The target is a thioredoxin domain-containing protein, represented by this sequence: MLWTAACLLLASCHAGTGTAGSDEKSGPVPAAERRAAPDLAGDSLDGKPLRLSDYRGKVVVLNAWASYCGPCRAEVPELDAAQKHLAAKGVRFLGLDADSDTAGGRAFQRDHRLAYPSFSDPSGHQMLKFPRGSVPRGVPFTVVIDARGRMAHVHPGPVTEEELRDLVLPLTHA

The starting design is a 73-residue minibinder: MDLRKAIEDPQGFEYEVDDLRVLALAKKNDDGTYNFRVAFEKNGKFKSFKLYKVPKEKIDDEFYEKIEEKIEQ

Computed backbone of the complex, before any changes:
């Protein structure tokens, strides 16, 4: 006499489906799997209009940072080196100042001589445009956006020049 | 389920219900208090507010209920 199906619903089993295809394989997400980047649109820290969709046709490296963020400060040399190497390939860099202290953000941009404009986001409006769960909620993070405006990679935490080159160069061929 | 389970060390929270989208970012201060920036959009209208120096012990279910009330105006 036996009953009771041990009906294991292993839908929560994450071993075979989770992030097994993470970026440890040194490549961007396949084009068919990429999500559209939101159209970030607003003022730069310098008070000039800035719109992500104006960069269609170019690979974009979008780096989210804040002036209070130690790891963000530490990664600036890596971003600067990557920007210099990748600019000749038509790659564009943009920042996203994720903090409400706009004056602190302008000082950070000036003091570190960032070679690219940053969105000013004191209200969180630009951050809110990212679909839920598509980017980390803390800085720094970097989004690599392909020439069609799709998110090819989301990198939580600090990034190196080498990591950026490996992610970006495959997207710049023709 | 409420995404605010990580109250002990909040990194922020987000949720969507119907036409409401909410993203709150938390920043821990040197004195152990928290600053929040709450951004939300409903029916295409964006709004935000900030909370400063919130003691960790006050970040409980009632705190989040008051945030939700403030979002609803």
């Amino acid at each position: 006499m036996l009953w009771t199906a041990a009906c294991l619903l292993l839908a929560s089993c994450h071993a075979g489906t989770g992030t097994a295809g993470s970026d440890e394989k040194s490549g961007p997400v396949p084009a068919a799997e990429r999500r559209a980047a939101p159209d970030l649109a607003g003022d730069s820290l310098d008070g000039k209009p800035l719109r992500l969709s104006d960069y269609r046709g170019k690979v974009v490296v979008l780096n989210a940072w804040a002036s209070y963020c130690g790891p963000c400060r530490a990664e600036v040399p890596e971003l600067d080196a990557a920007q210099k190497h990748l600019a000749a390939k038509g790659v564009r860099f943009l920042g996203l100042d994720a903090d409400s202290d706009t004056a602190g953000g302008r000082a950070f941009q000036r003091d570190h001589r960032l070679a690219y404009p940053s969105f000013s986001d004191p209200s969180g409006h630009q951050m809110l445009k990212f679909p839920r769960g598509s980017v980390p909620r803390g800085v720094p993070f970097t989004v690599v956006i392909d020439a069609r405006g799709r998110m090819a990679h989301v990198h939580p935490g600090p990034v190196t020049e080498e990591e950026l080159r490996d992610l970006v160069l495959p997207l710049t061929h023709a | 389920m409420d995404l605010r389970k990580a109250i002990e060390d909040p990194q922020g929270f987000e949720y969507e219900v119907d036409d409401l989208r909410v993203l709150a970012l938390a920043k821990k201060n040197d004195d152990g208090t928290y600053n929040f920036r709450v951004a939300f959009e409903k029916n295409g209208k964006f709004k935000s507010f900030k909370l400063y120096k919130v003691p960790k012990e006050k970040i409980d279910d009632e705190f989040y209920e008051k945030i939700e009330e403030k979002i609803e105006q």

The site comprises a short helical stretch of the target, bearing His125, Met127 and Leu128, and the loops around it. The binder faces it with a four-stranded sheet. Glu14, on the first strand, reaches the target's Arg132 and Arg137. On the second, Arg21 and Leu23 lie against target Leu128, and Lys27 against Tyr68. The third and fourth strands supply Arg37, Ala39, Phe46, Ser48 and Lys50, which meet the target around Ser100 and Asp121 to His125. All structures and outcomes here are computed rather than measured, with each mutation judged by how the modelled interface scores. Each candidate is made from the running best and compared with it.

The first candidate, p.Glu14Asp, is superior by the score. The binder's Glu14 touches both target arginines, forming a salt bridge with Arg137 and a hydrogen bond to the Gly133 backbone. The shorter aspartate pairs with Arg132 instead, and the backbone of binder Tyr15 bonds to that same arginine. Closer engagement of Arg132 may outweigh the contacts that binder Arg37 loses with target Asp121 and Gly124. This design becomes the running best.

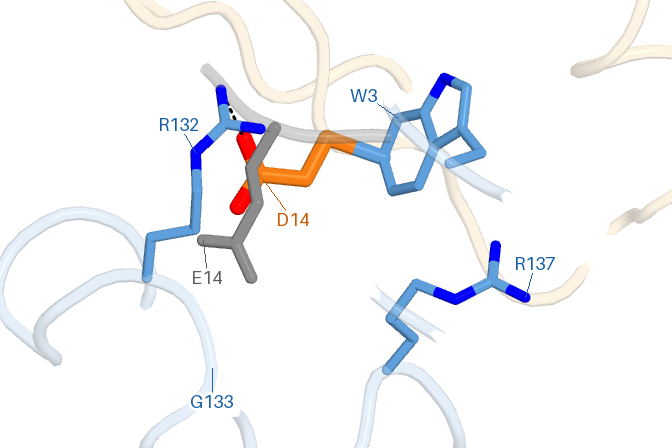
The p.Glu14Asp mutation near target Arg132, Gly133 and Arg137, with the old side chain in gray, the new one in orange and target residues in blue. Only one of the repeated predictions is pictured each time, with dashes for its possible hydrogen bonds; the discussion ignores those that don't recur across predictions.

With p.Glu16Tyr + p.Glu41Pro, predicted binding is greatly reduced. The two glutamates only graze target Arg132 and Leu128, respectively, yet the candidate has no reliable placement on the target. Proline lacks the amide hydrogen used in strand pairing and may disrupt the third strand, although the tyrosine could also contribute.

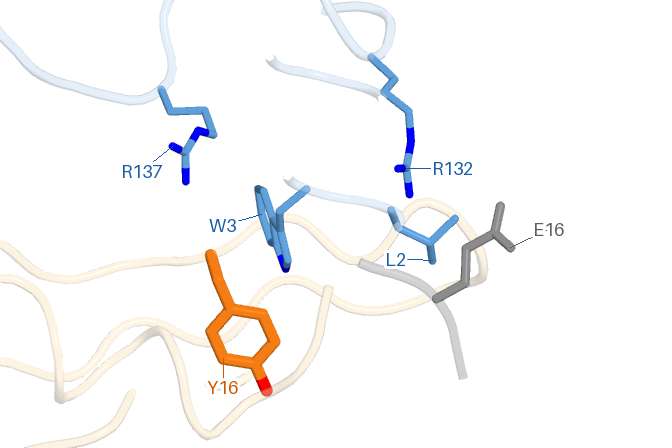
The p.Glu16Tyr mutation, overlaid on the earlier pose, near target Arg132 and Arg137.

The p.Arg21Phe candidate is expected to be a weaker binder. Arg21 sits close to the like charge of target Arg132, but it also donates hydrogen bonds to the backbone of Leu128 and Phe130. Phenylalanine preserves the packing against Leu128 and Arg132 and can make neither bond. The binder shifts and its Asp14 salt bridge breaks, so in this setting the lost polar contacts appear to cost more than removing the repulsion saves.

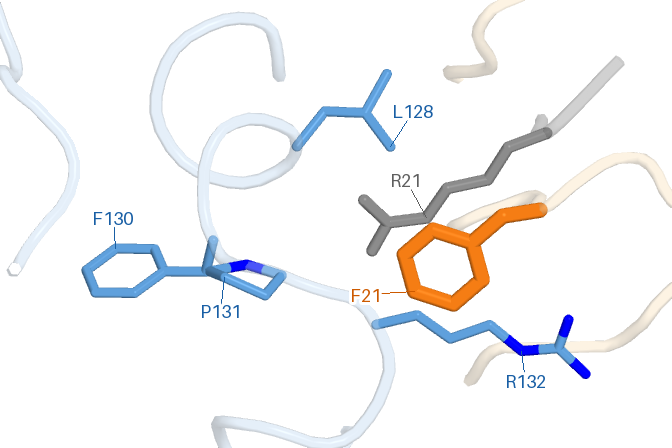
The p.Arg21Phe mutation beside target Leu128, Phe130 and Arg132.

The pair p.Phe13His + p.Glu16Ser is inferior by the score. Both positions go from marginal contact to a hydrogen bond, His13 with target Arg137 and Ser16 with Arg132. However, binder Tyr15 loses its backbone bond to Arg132, and Leu25 leaves target Ser100. The new bonds may be poor compensation, particularly as a negative charge is removed from a basic patch.

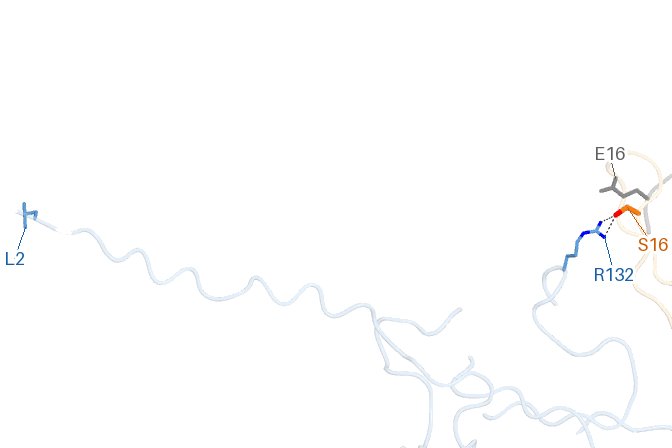
The p.Glu16Ser mutation near target Arg132.

For p.Phe13Trp + p.Leu23Val, predicted binding is reduced. The larger ring at position 13 rests against target Arg137, and valine still reaches Met127 and Leu128 as leucine does. The pose moves, however, and binder Asp14 and Tyr15 both lose their bonds to target Arg132. That may explain the decline, but it cannot be assigned to either mutation alone.

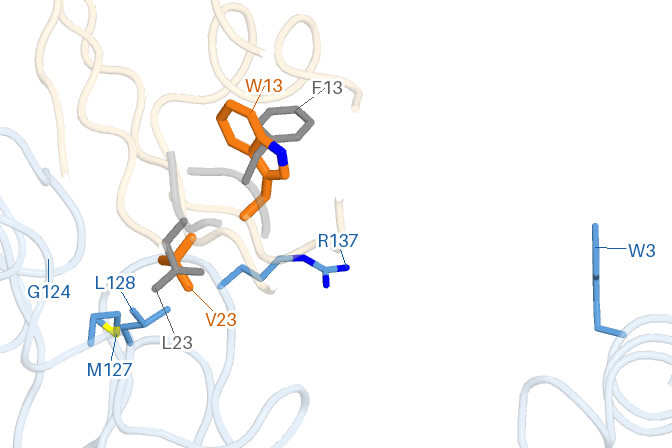
The p.Phe13Trp and p.Leu23Val mutations with target Met127, Leu128 and Arg137.

Introducing p.Pro10Ala gives a design expected to bind more weakly. This loop proline only brushes target Tyr68, and alanine makes no consistent contact. Binder Arg37 gains bonds to the target backbone, while Tyr15 and Leu25 lose their contacts with Arg132 and Ser100. Proline restricts backbone motion, so its value may lie in shaping the loop before the first strand.

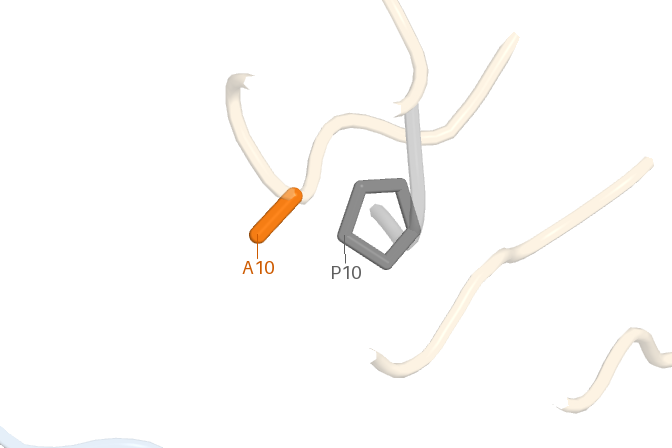
The p.Pro10Ala mutation, with no target residue near enough to be drawn.

The combination p.Asp14Asn + p.Lys27His + p.Lys50Ile is far inferior by the score. In the running best, Asp14 pairs with target Arg132, Lys27 pairs with Asp99 and Asp101, and Lys50 bonds to the Ser100 backbone. With all three replaced by largely uncharged residues, no dependable pose emerges. Lost charge complementarity is a plausible cause, though the individual contributions are unresolved.

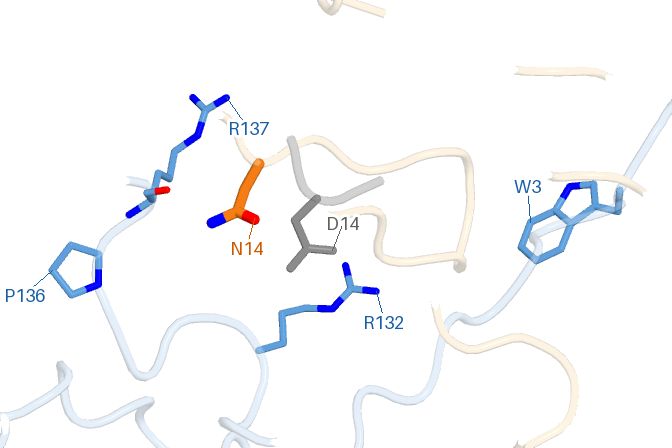
The p.Asp14Asn mutation near target Arg132 and Arg137.

With p.Leu25Met + p.Ala39Ser, predicted binding is improved. Leu25 touches target Ser100, whereas the flexible methionine lies against Ala98 and Met127, which are more suitable partners for a nonpolar chain. Serine keeps the alanine's close fit against target Gly124 and adds a hydrogen bond to the Ser123 backbone. The binder repositions, and its Arg37 bonds to the backbone of Ala98 and Asp121. These gains seem to outweigh several losses, including the salt bridge from binder Asp14 to target Arg132. Both mutations enter the running best.

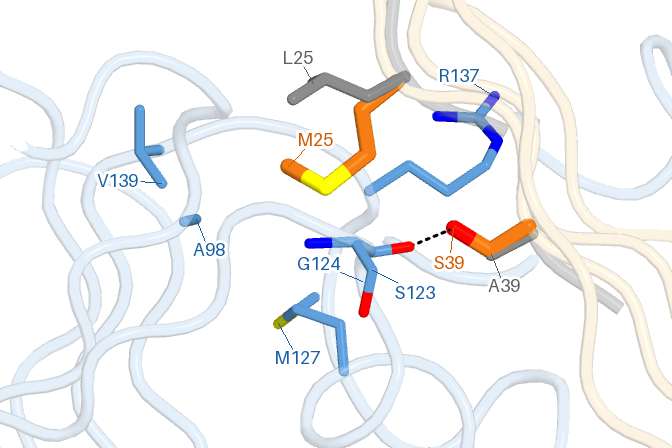
The p.Leu25Met and p.Ala39Ser mutations, with the old binder overlaid on the new pose, near target Ala98, Ser123, Gly124 and Met127.

The p.Lys50Glu + p.Phe63Met candidate is expected to be a weaker binder. Glu50 hydrogen-bonds to target Ser100, which the lysine simply lies against, and binder Asp9 gains a salt bridge with Arg137. Position 63, in the binder's second helix, stays clear of the target. The contacts do not explain the decline; an acid near target Asp99 and Asp101, or altered packing within the binder, could be responsible.

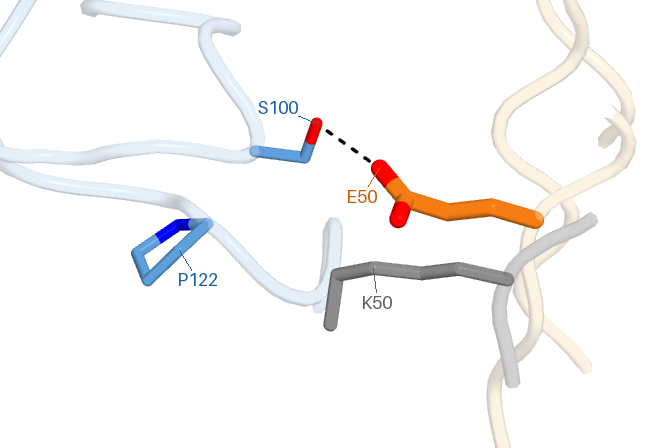
The p.Lys50Glu mutation beside target Ser100 and Pro122.

Together, p.Asp14Glu + p.Arg21Phe + p.Leu23Val are superior by the score. Restoring glutamate recovers the salt bridge to target Arg137 and the bond to the Gly133 backbone. Phe21 gives up the arginine's bond to target Phe130 but covers Leu128 and Arg132 without a positive charge, and Val23 exchanges contact with Met127 for Arg137. In the shifted pose, binder Glu16 pairs with Arg132 and Lys50 bonds to the Pro122 backbone. Each of these residues has appeared in a less favored design, which suggests that their value depends on their neighbors and on the pose. All three are carried forward.

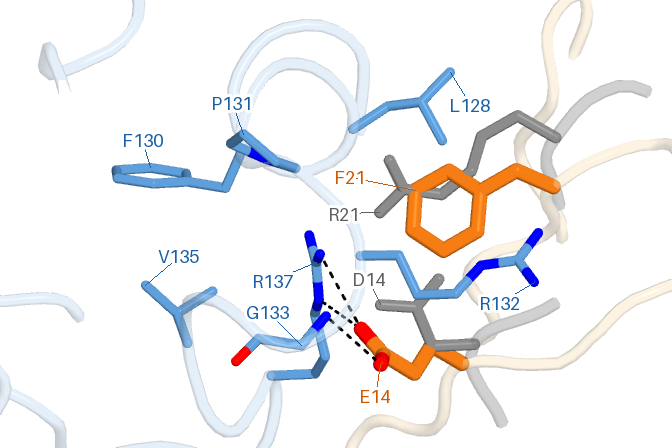
The p.Asp14Glu and p.Arg21Phe mutations among target Leu128, Arg132, Gly133 and Arg137.

The single mutation p.Gly12Pro is inferior by the score. Glycine makes only glancing contact with target Pro136 to Gly138, while proline presses against Arg137 and Gly138, and binder Glu14 also gains contact with Arg137. The added packing does not account for the result. A proline may strain the binder's first strand at this position.

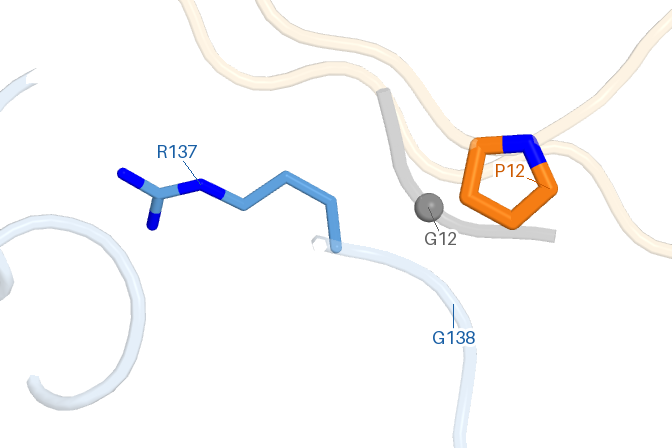
The p.Gly12Pro mutation beside target Arg137 and Gly138.

Predicted binding is sharply reduced by p.Glu16Lys + p.Phe21Tyr + p.Arg37Gln. Lysine replaces the acidic partner of target Arg132 with a like charge, and tyrosine adds a hydroxyl to the ring covering Leu128. Glutamine is shorter than Arg37 and has fewer donors for its bonds to the backbone of target Ala98, Asp121 and Pro122. The complex cannot be modelled with confidence, and any of the three could be responsible.

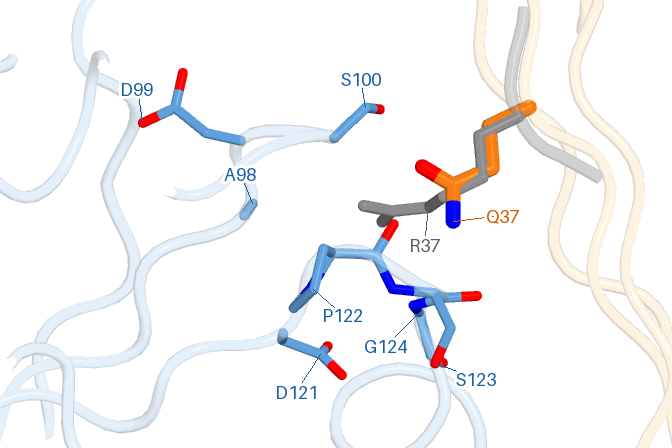
The p.Arg37Gln mutation, overlaid on the earlier pose, with target Ala98 and Asp121 to Gly124.

The p.Phe21Tyr + p.Ser39His candidate is expected to be a much weaker binder. It too has no settled pose. Ser39 bonds to the backbone of target Ser123 at close range, where a histidine ring may not fit. Tyr21, which replaces the phenylalanine on target Leu128 and Arg132, is shared with the preceding candidate and may also be at fault, but it has not been examined alone.

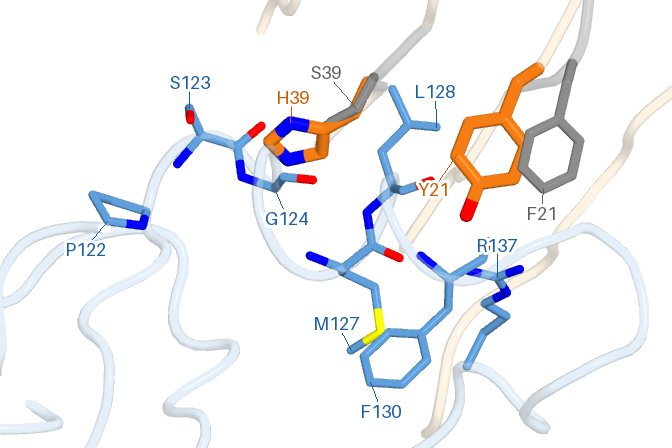
The p.Phe21Tyr and p.Ser39His mutations, overlaid on the earlier pose, near target Ser123, Gly124 and Leu128.

With p.Phe13Glu + p.Tyr64Phe, predicted binding is improved. Position 13 remains at the fringe of target Arg137, and position 64, in the binder's second helix, has no persistent target contact before or after. The only new contact is between binder Pro10 and target Gly138. Longer-range attraction to the arginine or a change in the binder's own packing might help, but the contacts say little. This pair joins the running best.

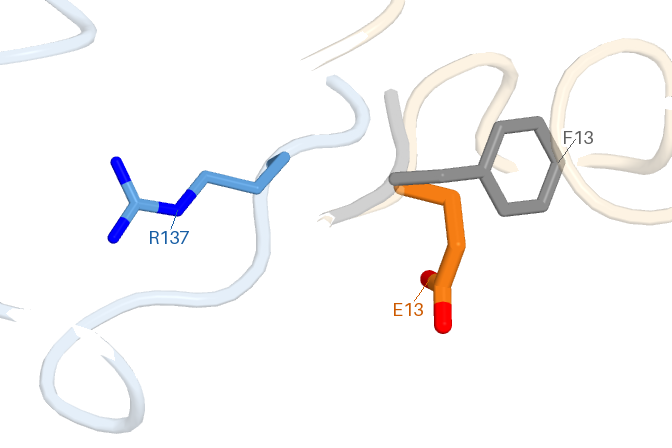
The p.Phe13Glu mutation near target Arg137.

The combination p.Gly12Asp + p.Glu13Tyr + p.Lys27Leu is inferior by the score. Asp12 makes firmer contact with target Arg137 than glycine does but forms no salt bridge, Tyr13 stays peripheral, and Leu27 keeps the lysine's contact with Tyr68. Binder Gln11 and Met25 gain contacts, while Phe21 and Val23 lose Arg137 and Pro10 loses Gly138. The rearrangement may trade useful packing for less useful packing.

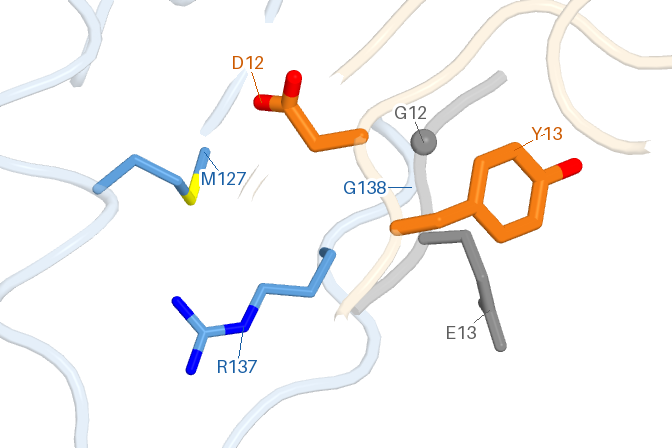
The p.Gly12Asp and p.Glu13Tyr mutations near target Arg137 and Gly138.

For p.Asp9Asn + p.Phe40Tyr, predicted binding is reduced. Neither residue at loop position 9 engages the target consistently, and either ring at position 40 only skims target Leu128. With the contacts unchanged, the cause is unclear.

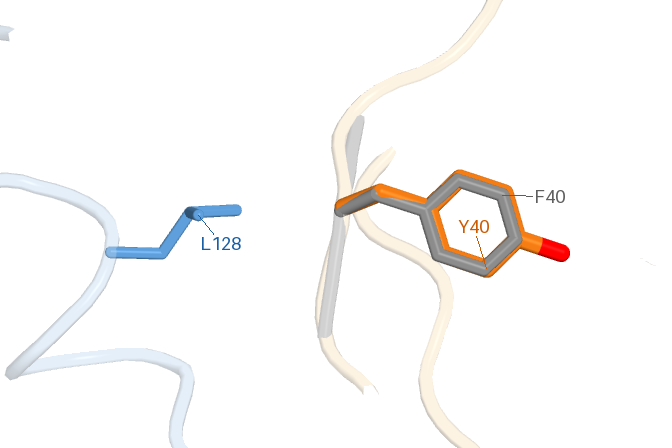
The p.Phe40Tyr mutation near target Leu128.

The p.Phe21Asp candidate is far inferior by the score. Phenylalanine spans target Leu128, Arg132 and Arg137, whereas aspartate reaches only Arg132. Both Asp21 and binder Glu14 form new salt bridges to that arginine, while Pro10 loses target Gly138. Covering the hydrophobic Leu128, which arginine at this position also does, appears to matter more than additional charge pairing.

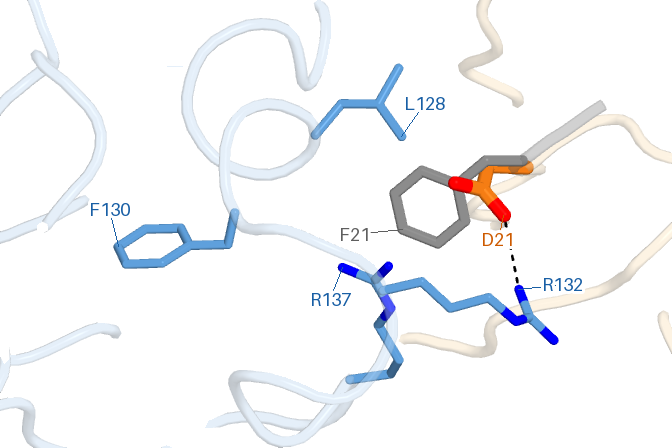
The p.Phe21Asp mutation with target Leu128, Arg132 and Arg137.

The best design overall carries p.Phe13Glu + p.Arg21Phe + p.Leu23Val + p.Leu25Met + p.Ala39Ser + p.Tyr64Phe, with position 14 back at its original glutamate. Its interface is modelled with confidence, and it is expected to be a much stronger binder than the starting design.

Its sequence is: MDLRKAIEDPQGEEYEVDDLFVVAMAKKNDDGTYNFRVSFEKNGKFKSFKLYKVPKEKIDDEFFEKIEEKIEQ

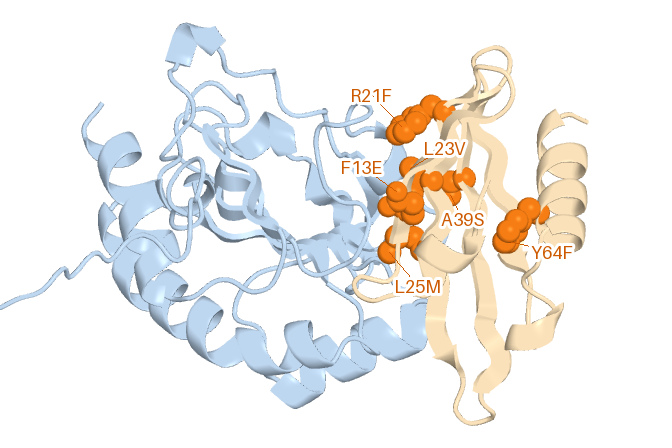
The final complex, with the target in pale blue, the binder in pale orange and side chains that differ from the start as orange spheres.

The predictions favor a binder that covers target Leu128 with nonpolar side chains and places acids beside the neighboring arginines. Binder Phe21, Val23 and the unvaried Phe46 provide the cover, while Glu14 and Glu16 pair with target Arg137 and Arg132. Across the site, the exposed backbone of target Ala98, Ser100 and Asp121 to Ser123 suits hydrogen-bond donors: long ones at binder Arg37 and Lys50, and small ones at Ser39 and Ser48. Binder Lys27 rests on target Tyr68. Met25, Glu13 and Phe64 belong to favored combinations but have no firm contacts in the final interface.

The clearest changes to avoid are aspartate at binder position 21, proline at 12 and replacement of Pro10 by alanine, each disfavored on its own. Proline at 41, bulk at 39, tyrosine at 21 and removal of the charges at 14, 16, 27, 37 or 50 are suspect, though seen only in combination. An added salt bridge or hydrogen bond does not ensure better predicted binding, and the preferred side chain at positions 14 and 21 depends on how the rest of the sheet sits on the target.